# Designing a Nanobody for a Greasy Patch Ringed with Acid

Some protein surfaces ask a binder for two things at once. This one offers a small nonpolar patch, which rewards close-fitting, water-shedding side chains, but surrounds it with aspartates and glutamates, which favor positive charge and punish negative charge. A good binder has to serve both without letting one spoil the other.

The target is a SWIM-type domain-containing protein from Macrococcus. The binder is a nanobody, a single antibody domain that reaches its target mainly through three loops, CDR1, CDR2 and CDR3. Every structure and every outcome here was computed, not measured in an assay.

Target sequence: MNWRSYFKPIILERGKMYCEDDLVEVTYIDKTSINTIVYGTEDYEVEIENIDTDDMTMICDCPYALNDNYCKHIAASMMVFEELEGTVQKTNKKKQNKN

Starting nanobody: QVQLVESGGGSVQAGGSLRLSCAASGSTSGIVIMGWYRQAPGKQRELVAAIFSSGRTYYADFVKGRFTISRDNAKNTVYLQMNSLKPEDTAVYYCKAKKRSYLPPGRLEPYWGQGTQVTVSS

Residues are numbered sequentially along each chain. In the starting model, the binder's Val32, Ile33, Leu47, Ala50, Phe52 and Tyr58 cover the target's Ile59, Pro63 and Leu66. Arg56 forms salt bridges with the target's Glu45 and Asp61, and Lys96 and Lys98 do the same with Asp68. The rest of CDR3 runs along the target's Asp54 to Thr57 and reaches Tyr6.

## CDR3 beside the target's Asp68 and Tyr70

The first mutation was Lys98Met, in CDR3. Carrying Lys98Met, the binder was predicted to bind far worse than the running best, which was still the starting design. Lys98 had paired with the target's Asp68 and hydrogen-bonded to the backbone of Ala65. Methionine cannot form that salt bridge, a likely part of the loss, and the model found no reliable placement for it. The starting design stayed.

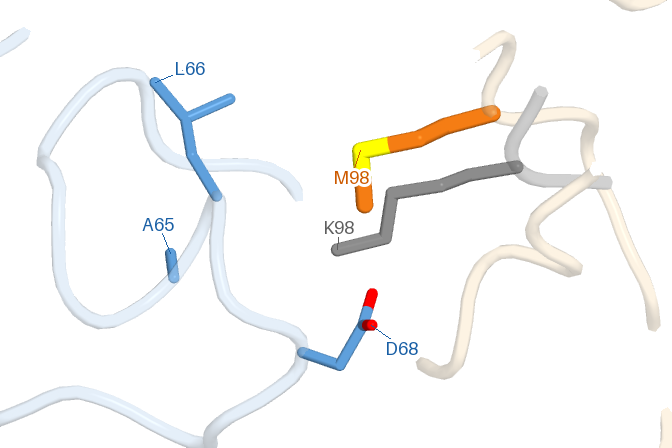
Lys98Met in close-up, with the old side chain in gray, the new one in orange and the target's Ala65, Leu66 and Asp68 in blue. Throughout, dashed lines are the polar contacts of just the one model drawn; some don't hold up in repeat predictions, and the text doesn't count them.

Next came Arg107Phe, further along CDR3. Mutant Arg107Phe; the predicted target binding was greatly diminished. Both arginine and phenylalanine made only light contact with the target's Tyr70, so the local contacts don't explain the size of the drop. Losing a positive charge near an acidic surface may have contributed. The model also placed the binder's own Asp61 near the target's Glu42, two like charges. The mutation was dropped.

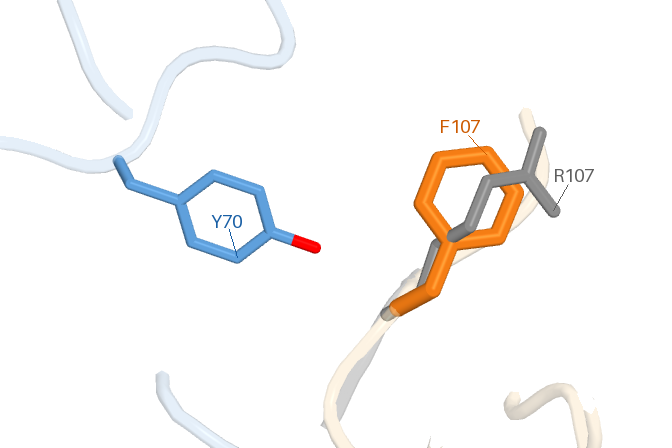
Arg107Phe beside the target's Tyr70.

The same position was then changed to proline. The Arg107Pro variant was predicted to show far weaker binding than the running best. It removes the same positive charge, and the modelled proline had no dependable position. The starting design was kept.

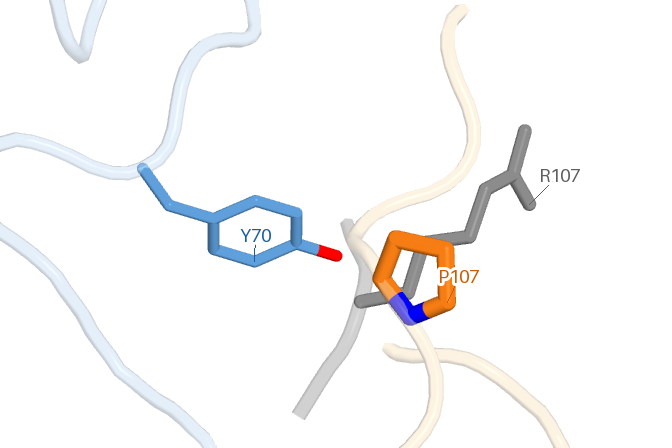
Arg107Pro, laid onto the earlier design's pose, with the target's Tyr70.

Pro110Lys changed a residue near the end of CDR3. The variant, modelled in complex with the target, was seemingly a far weaker binder. Pro110 had rested against the target's Asp68. A lysine might be expected to welcome an acidic neighbor, yet its position could not be modelled with confidence, and the contacts offer no clear reason for the predicted loss. It was not carried forward.

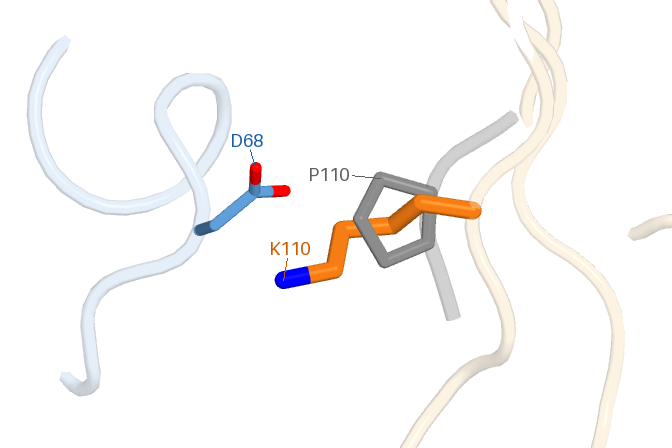
Pro110Lys near the target's Asp68.

## CDR2 and the tip of CDR3

Two mutations came together: Tyr58Phe in CDR2 and Pro105Ala in CDR3. Here's the takeaway for the pair: predicted binding deteriorated badly. Tyr58 had covered the target's Pro63 and Leu66. Pro105 had touched Met1, Asp54 and Met56, while its backbone hydrogen-bonded to Tyr6. Neither replacement settled into a trustworthy pose. Alanine offers less surface than proline and phenylalanine lacks tyrosine's hydroxyl, but this variant cannot say which change mattered. Both were discarded.

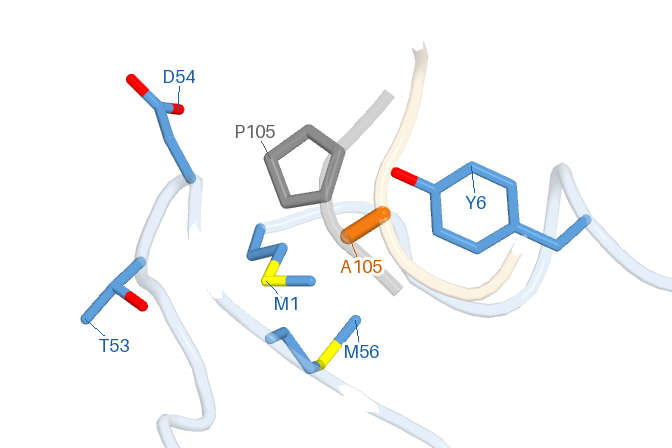
Pro105Ala, with the target's Met1, Tyr6, Thr53, Asp54 and Met56.

Phe52Leu replaced an aromatic side chain in CDR2 with a smaller, branched one. Carrying Phe52Leu, the binder was predicted to bind better than the running best. Phe52 had touched the target's Ile59, Cys60, Asp61 and Leu66; leucine kept only Ile59 and Asp61. Fewer contacts but a better prediction suggests that a compact aliphatic group suits this spot. The binder's Tyr37 also gained a hydrogen bond to the target's Asn67. This variant became the running best.

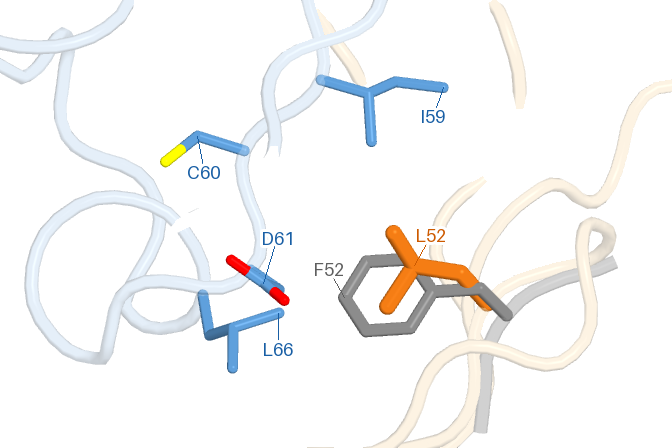
Phe52Leu, with the target's Ile59, Cys60, Asp61 and Leu66.

On that background, Pro105Gly was introduced. Mutant Pro105Gly; the predicted target binding was diminished. Glycine has no side chain to cover the target's Met1 and Asp54, a plausible reason for the loss. The backbone hydrogen bond at 105 moved from Tyr6 to Tyr70, and that of Gly106 reached Met58. Arg107 gained contact with Tyr70, but Leu52 lost Ile59, Arg100 lost Asp55 and Tyr102 lost Asp54. The Phe52Leu design remained in front.

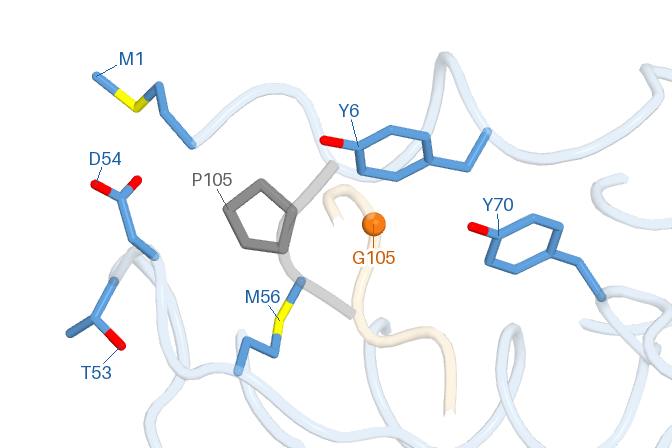
Pro105Gly, with the target's Met1, Tyr6, Thr53, Asp54, Met56 and Tyr70.

## The positive charge at position 100

Thr28Ile in CDR1 and Arg100Lys in CDR3 were made together. The double variant was predicted to show stronger binding than the running best. Residue 28 had no steady contact with the target before or after. At 100, lysine kept arginine's positive charge and its contacts with the target's Asp55 and Thr57, while the neighboring Tyr102 gained a hydrogen bond to Asp55. The pair alone cannot divide the credit. Both mutations were carried forward.

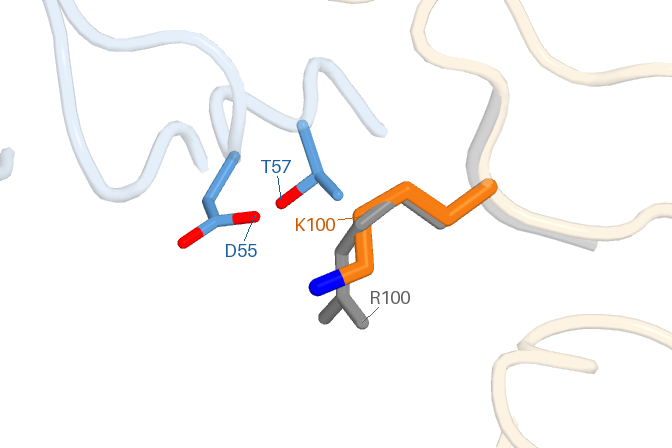
Arg100Lys, with the target's Asp55 and Thr57.

Lys100Arg then restored the arginine while leaving Ile28 in place. The variant, modelled in complex with the target, was seemingly a weaker binder. This isolates position 100: with Ile28 present, lysine was favored over arginine. Both touched Asp55 and Thr57 and both are positively charged, so the listed contacts don't explain the preference. Arginine's larger head group may simply fit less well. Lys100 stayed.

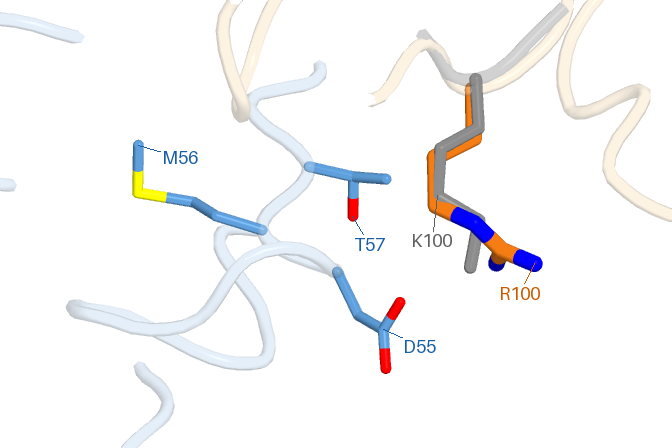
Lys100Arg, with the target's Asp55, Met56 and Thr57.

## Position 52 and the centre of CDR3

Leu52Tyr put an aromatic ring back into CDR2, this time with a hydroxyl. Here's the takeaway for Leu52Tyr: predicted binding deteriorated sharply. Leu52 had rested on the target's Ile59 and Asp61, whereas the tyrosine had no confident placement. Its bulk and added polarity probably suit this spot poorly, in keeping with the earlier gain from phenylalanine to leucine. Leu52 was retained.

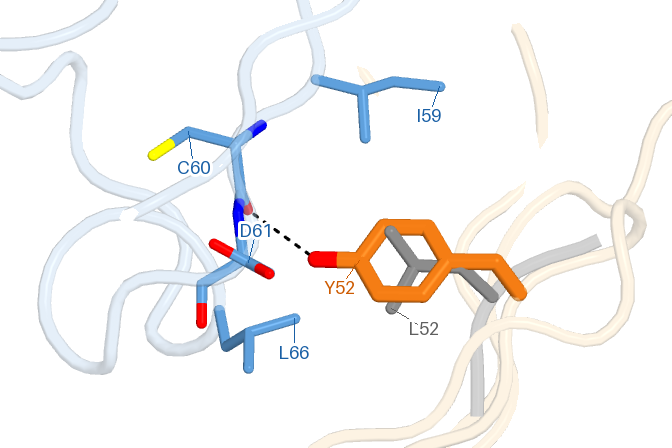
Leu52Tyr, with the target's Ile59, Cys60, Asp61 and Leu66.

Lys98Arg and Tyr102Thr were tried together in CDR3. Carrying both, the binder was predicted to bind worse than the running best. Arg98 kept the salt bridge with the target's Asp68 and the hydrogen bond to the backbone of Ala65, but lost the one to the backbone of Leu66. Thr102 kept Asp54 but lost both its contact and its hydrogen bond with Asp55. Threonine's smaller side chain may account for some of the loss, though the two effects can't be separated. Neither mutation was kept.

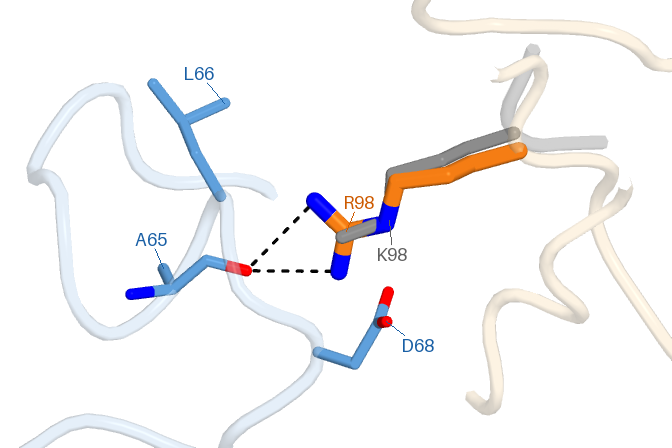
Lys98Arg, with the target's Ala65, Leu66 and Asp68.

Gly106Glu placed a charged side chain where there had been none. Mutant Gly106Glu; the predicted target binding was greatly diminished. Gly106 had paired backbone to backbone with the target's Met56, and the glutamate could not be placed reliably. A likely reason is that this close approach leaves little room for a side chain. The glycine stayed.

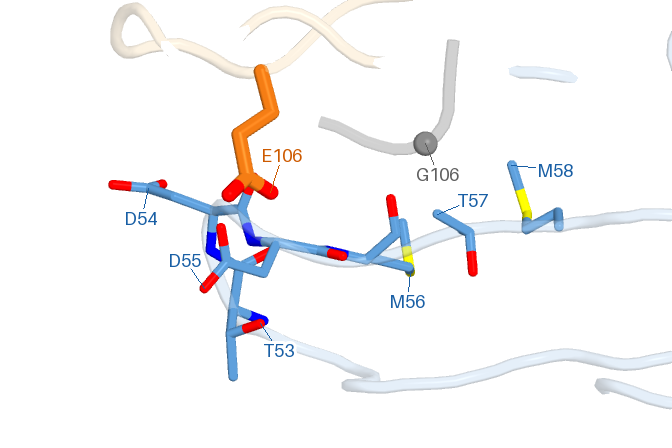
Gly106Glu, laid onto the earlier design's pose, with the target's Thr53, Asp54, Asp55, Met56, Thr57 and Met58.

## CDR2 position 58 and CDR3 position 98

Tyr58Trp exchanged one large aromatic residue for another. The variant was predicted to show binding on par with the running best. Tryptophan still covered the target's Pro63 and Leu66, although the binder's Leu47 lost its contact with Pro63. Keeping a broad aromatic surface may be why little changed. With no clear gain, Tyr58 was kept.

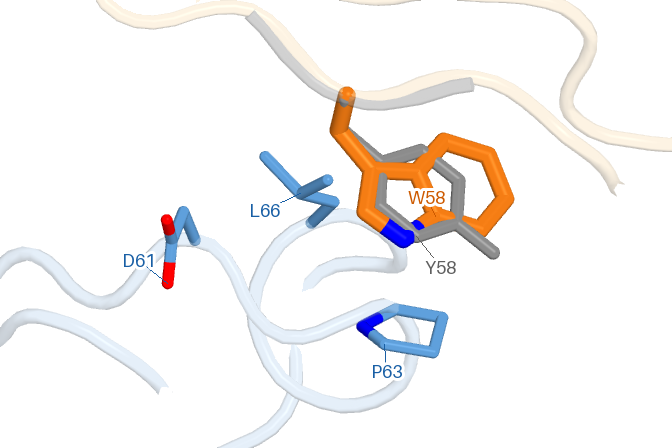
Tyr58Trp, with the target's Asp61, Pro63 and Leu66.

Lys98Met was then made in the improved background, which carried Leu52, Ile28 and Lys100. The variant, modelled in complex with the target, was predicted to be a stronger binder. Lys98's salt bridge with the target's Asp68 disappeared, as did its hydrogen bonds to the backbone of Ala65 and Leu66. Met98 instead lay against Leu66, a sensible match of nonpolar groups, and Ile33 gained contact with Ile59. There were costs: Tyr37 lost its hydrogen bond to Asn67, Tyr102 lost the one to Asp55, and the binder's Asp61 sat near the target's Glu42. The same mutation had looked far worse in the starting design, so its value depends on the background; the contacts don't show why. It became part of the running best.

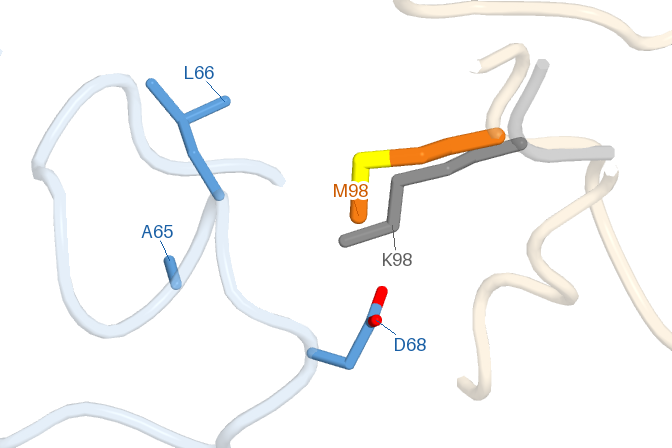
Lys98Met in the later background, with the target's Ala65, Leu66 and Asp68.

## The CDR3 tip against Tyr6 and the Met56 strand

Pro104Val and Leu108Phe were combined. Here's the takeaway for the pair: predicted binding deteriorated severely. Val104 still touched the target's Tyr6, and Phe108 made fuller contact with Thr57 and Ile59. Elsewhere, Ile33 lost Ile59, Leu52 lost Asp61, and Lys100 lost its hydrogen bond to the backbone of Asp55. The larger ring at 108 may have disturbed its surroundings, but the blame cannot be assigned to either mutation. Both were rejected.

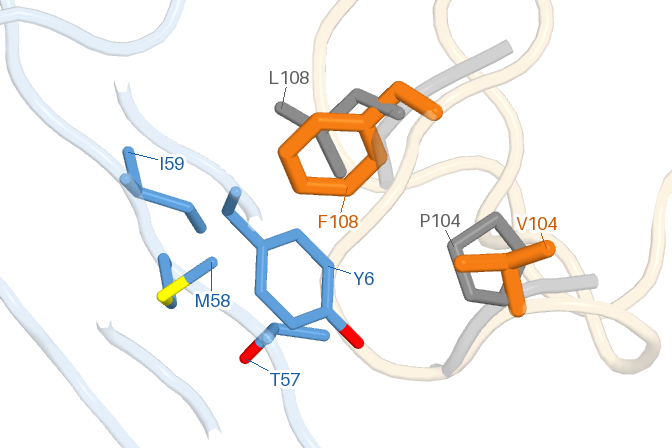
Pro104Val and Leu108Phe, with the target's Tyr6, Thr57, Met58 and Ile59.

Pro104Val appeared again, now with Gly106Gln. Carrying both, the binder was predicted to bind far worse than the running best. Neither new residue had a well-defined position. Glutamine is uncharged, so charge repulsion isn't needed to explain trouble at 106; the added side chain may be enough. Pro104Val could also have contributed. The running best was unchanged.

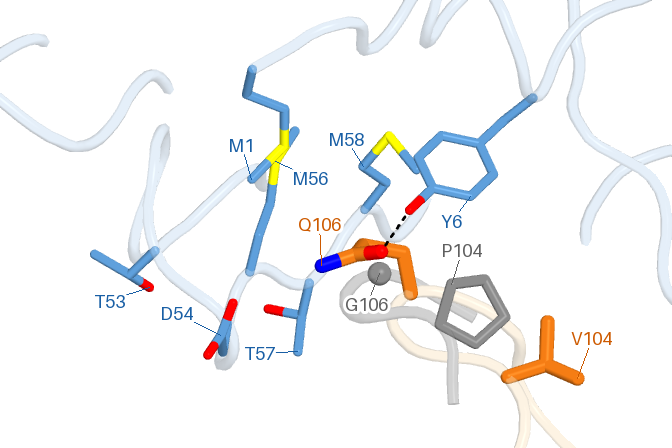
Pro104Val and Gly106Gln, with the target's Met1, Tyr6, Thr53, Asp54, Met56, Thr57 and Met58.

Pro105Phe put a large aromatic ring at the tip of CDR3. Mutant Pro105Phe; the predicted target binding was greatly diminished. Phe105 touched the target's Tyr6 but gave up Met1 and Asp54, and its backbone hydrogen bond moved to Tyr70. Gly106 again paired with Met58, Leu52 lost Ile59, and Lys100 exchanged its Asp55 contacts for a salt bridge with Glu49. The ring is probably too bulky for proline's place. Pro105 stayed.

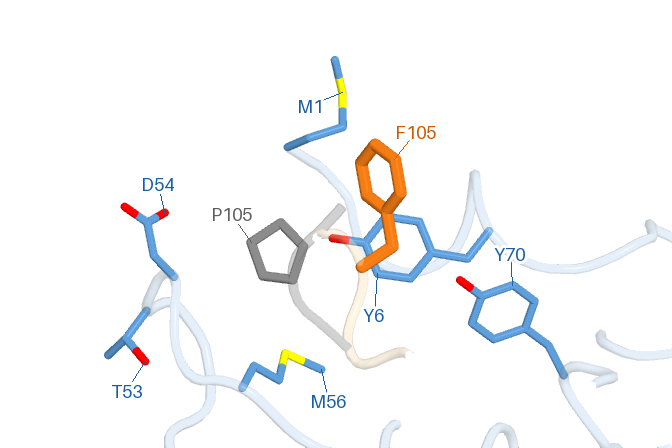
Pro105Phe, with the target's Met1, Tyr6, Thr53, Asp54, Met56 and Tyr70.

## The complete interface

The overall best design carries Thr28Ile, Phe52Leu, Lys98Met and Arg100Lys, and is predicted to bind far better than the starting nanobody.

Final nanobody: QVQLVESGGGSVQAGGSLRLSCAASGSISGIVIMGWYRQAPGKQRELVAAILSSGRTYYADFVKGRFTISRDNAKNTVYLQMNSLKPEDTAVYYCKAMKKSYLPPGRLEPYWGQGTQVTVSS

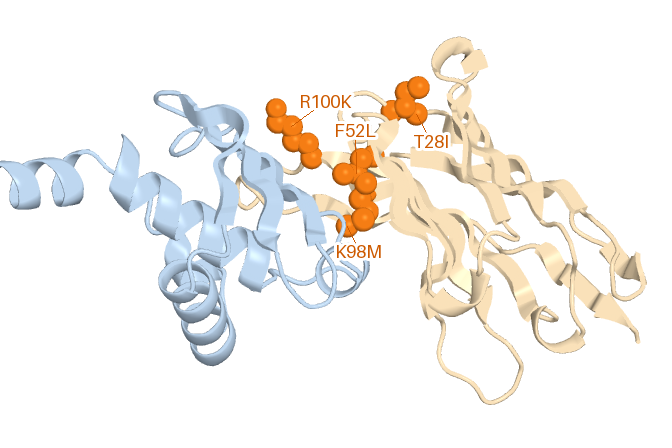
The whole final complex, with the target in pale blue, the binder in pale orange and the side chains that differ from the start as orange spheres.

## What this target wants from a binder

The predictions favor a nonpolar core over the target's Ile59, Pro63 and Leu66. At 52, that means compact leucine rather than phenylalanine or tyrosine. At 58, a broad aromatic works, with tyrosine and tryptophan about equal. Methionine at 98 is favored only in the improved background; in the starting design, lysine was much preferred.

Around that core, the predictions favor positive charge near the acids. Lysine is preferred to arginine at 100, facing Asp55. Arg56 and Lys96 keep their salt bridges in the final model, though neither was varied. Arg107 is best left alone, since phenylalanine and proline both looked far worse.

The tip of CDR3 appears to tolerate little change. Pro105 was favored over glycine and phenylalanine, and alanine fared badly alongside Tyr58Phe. Gly106 should stay free of a side chain: glutamate looked far worse alone, as did glutamine alongside Pro104Val. Pro110 is preferred to lysine. Valine at 104 remains suspect but was never tested alone, and the separate effects of Ile28, Thr102 and Phe108 are also unresolved. What to avoid, then, is an aromatic ring at 52, side chains at 106, and the assumption that a mutation will behave the same in every background.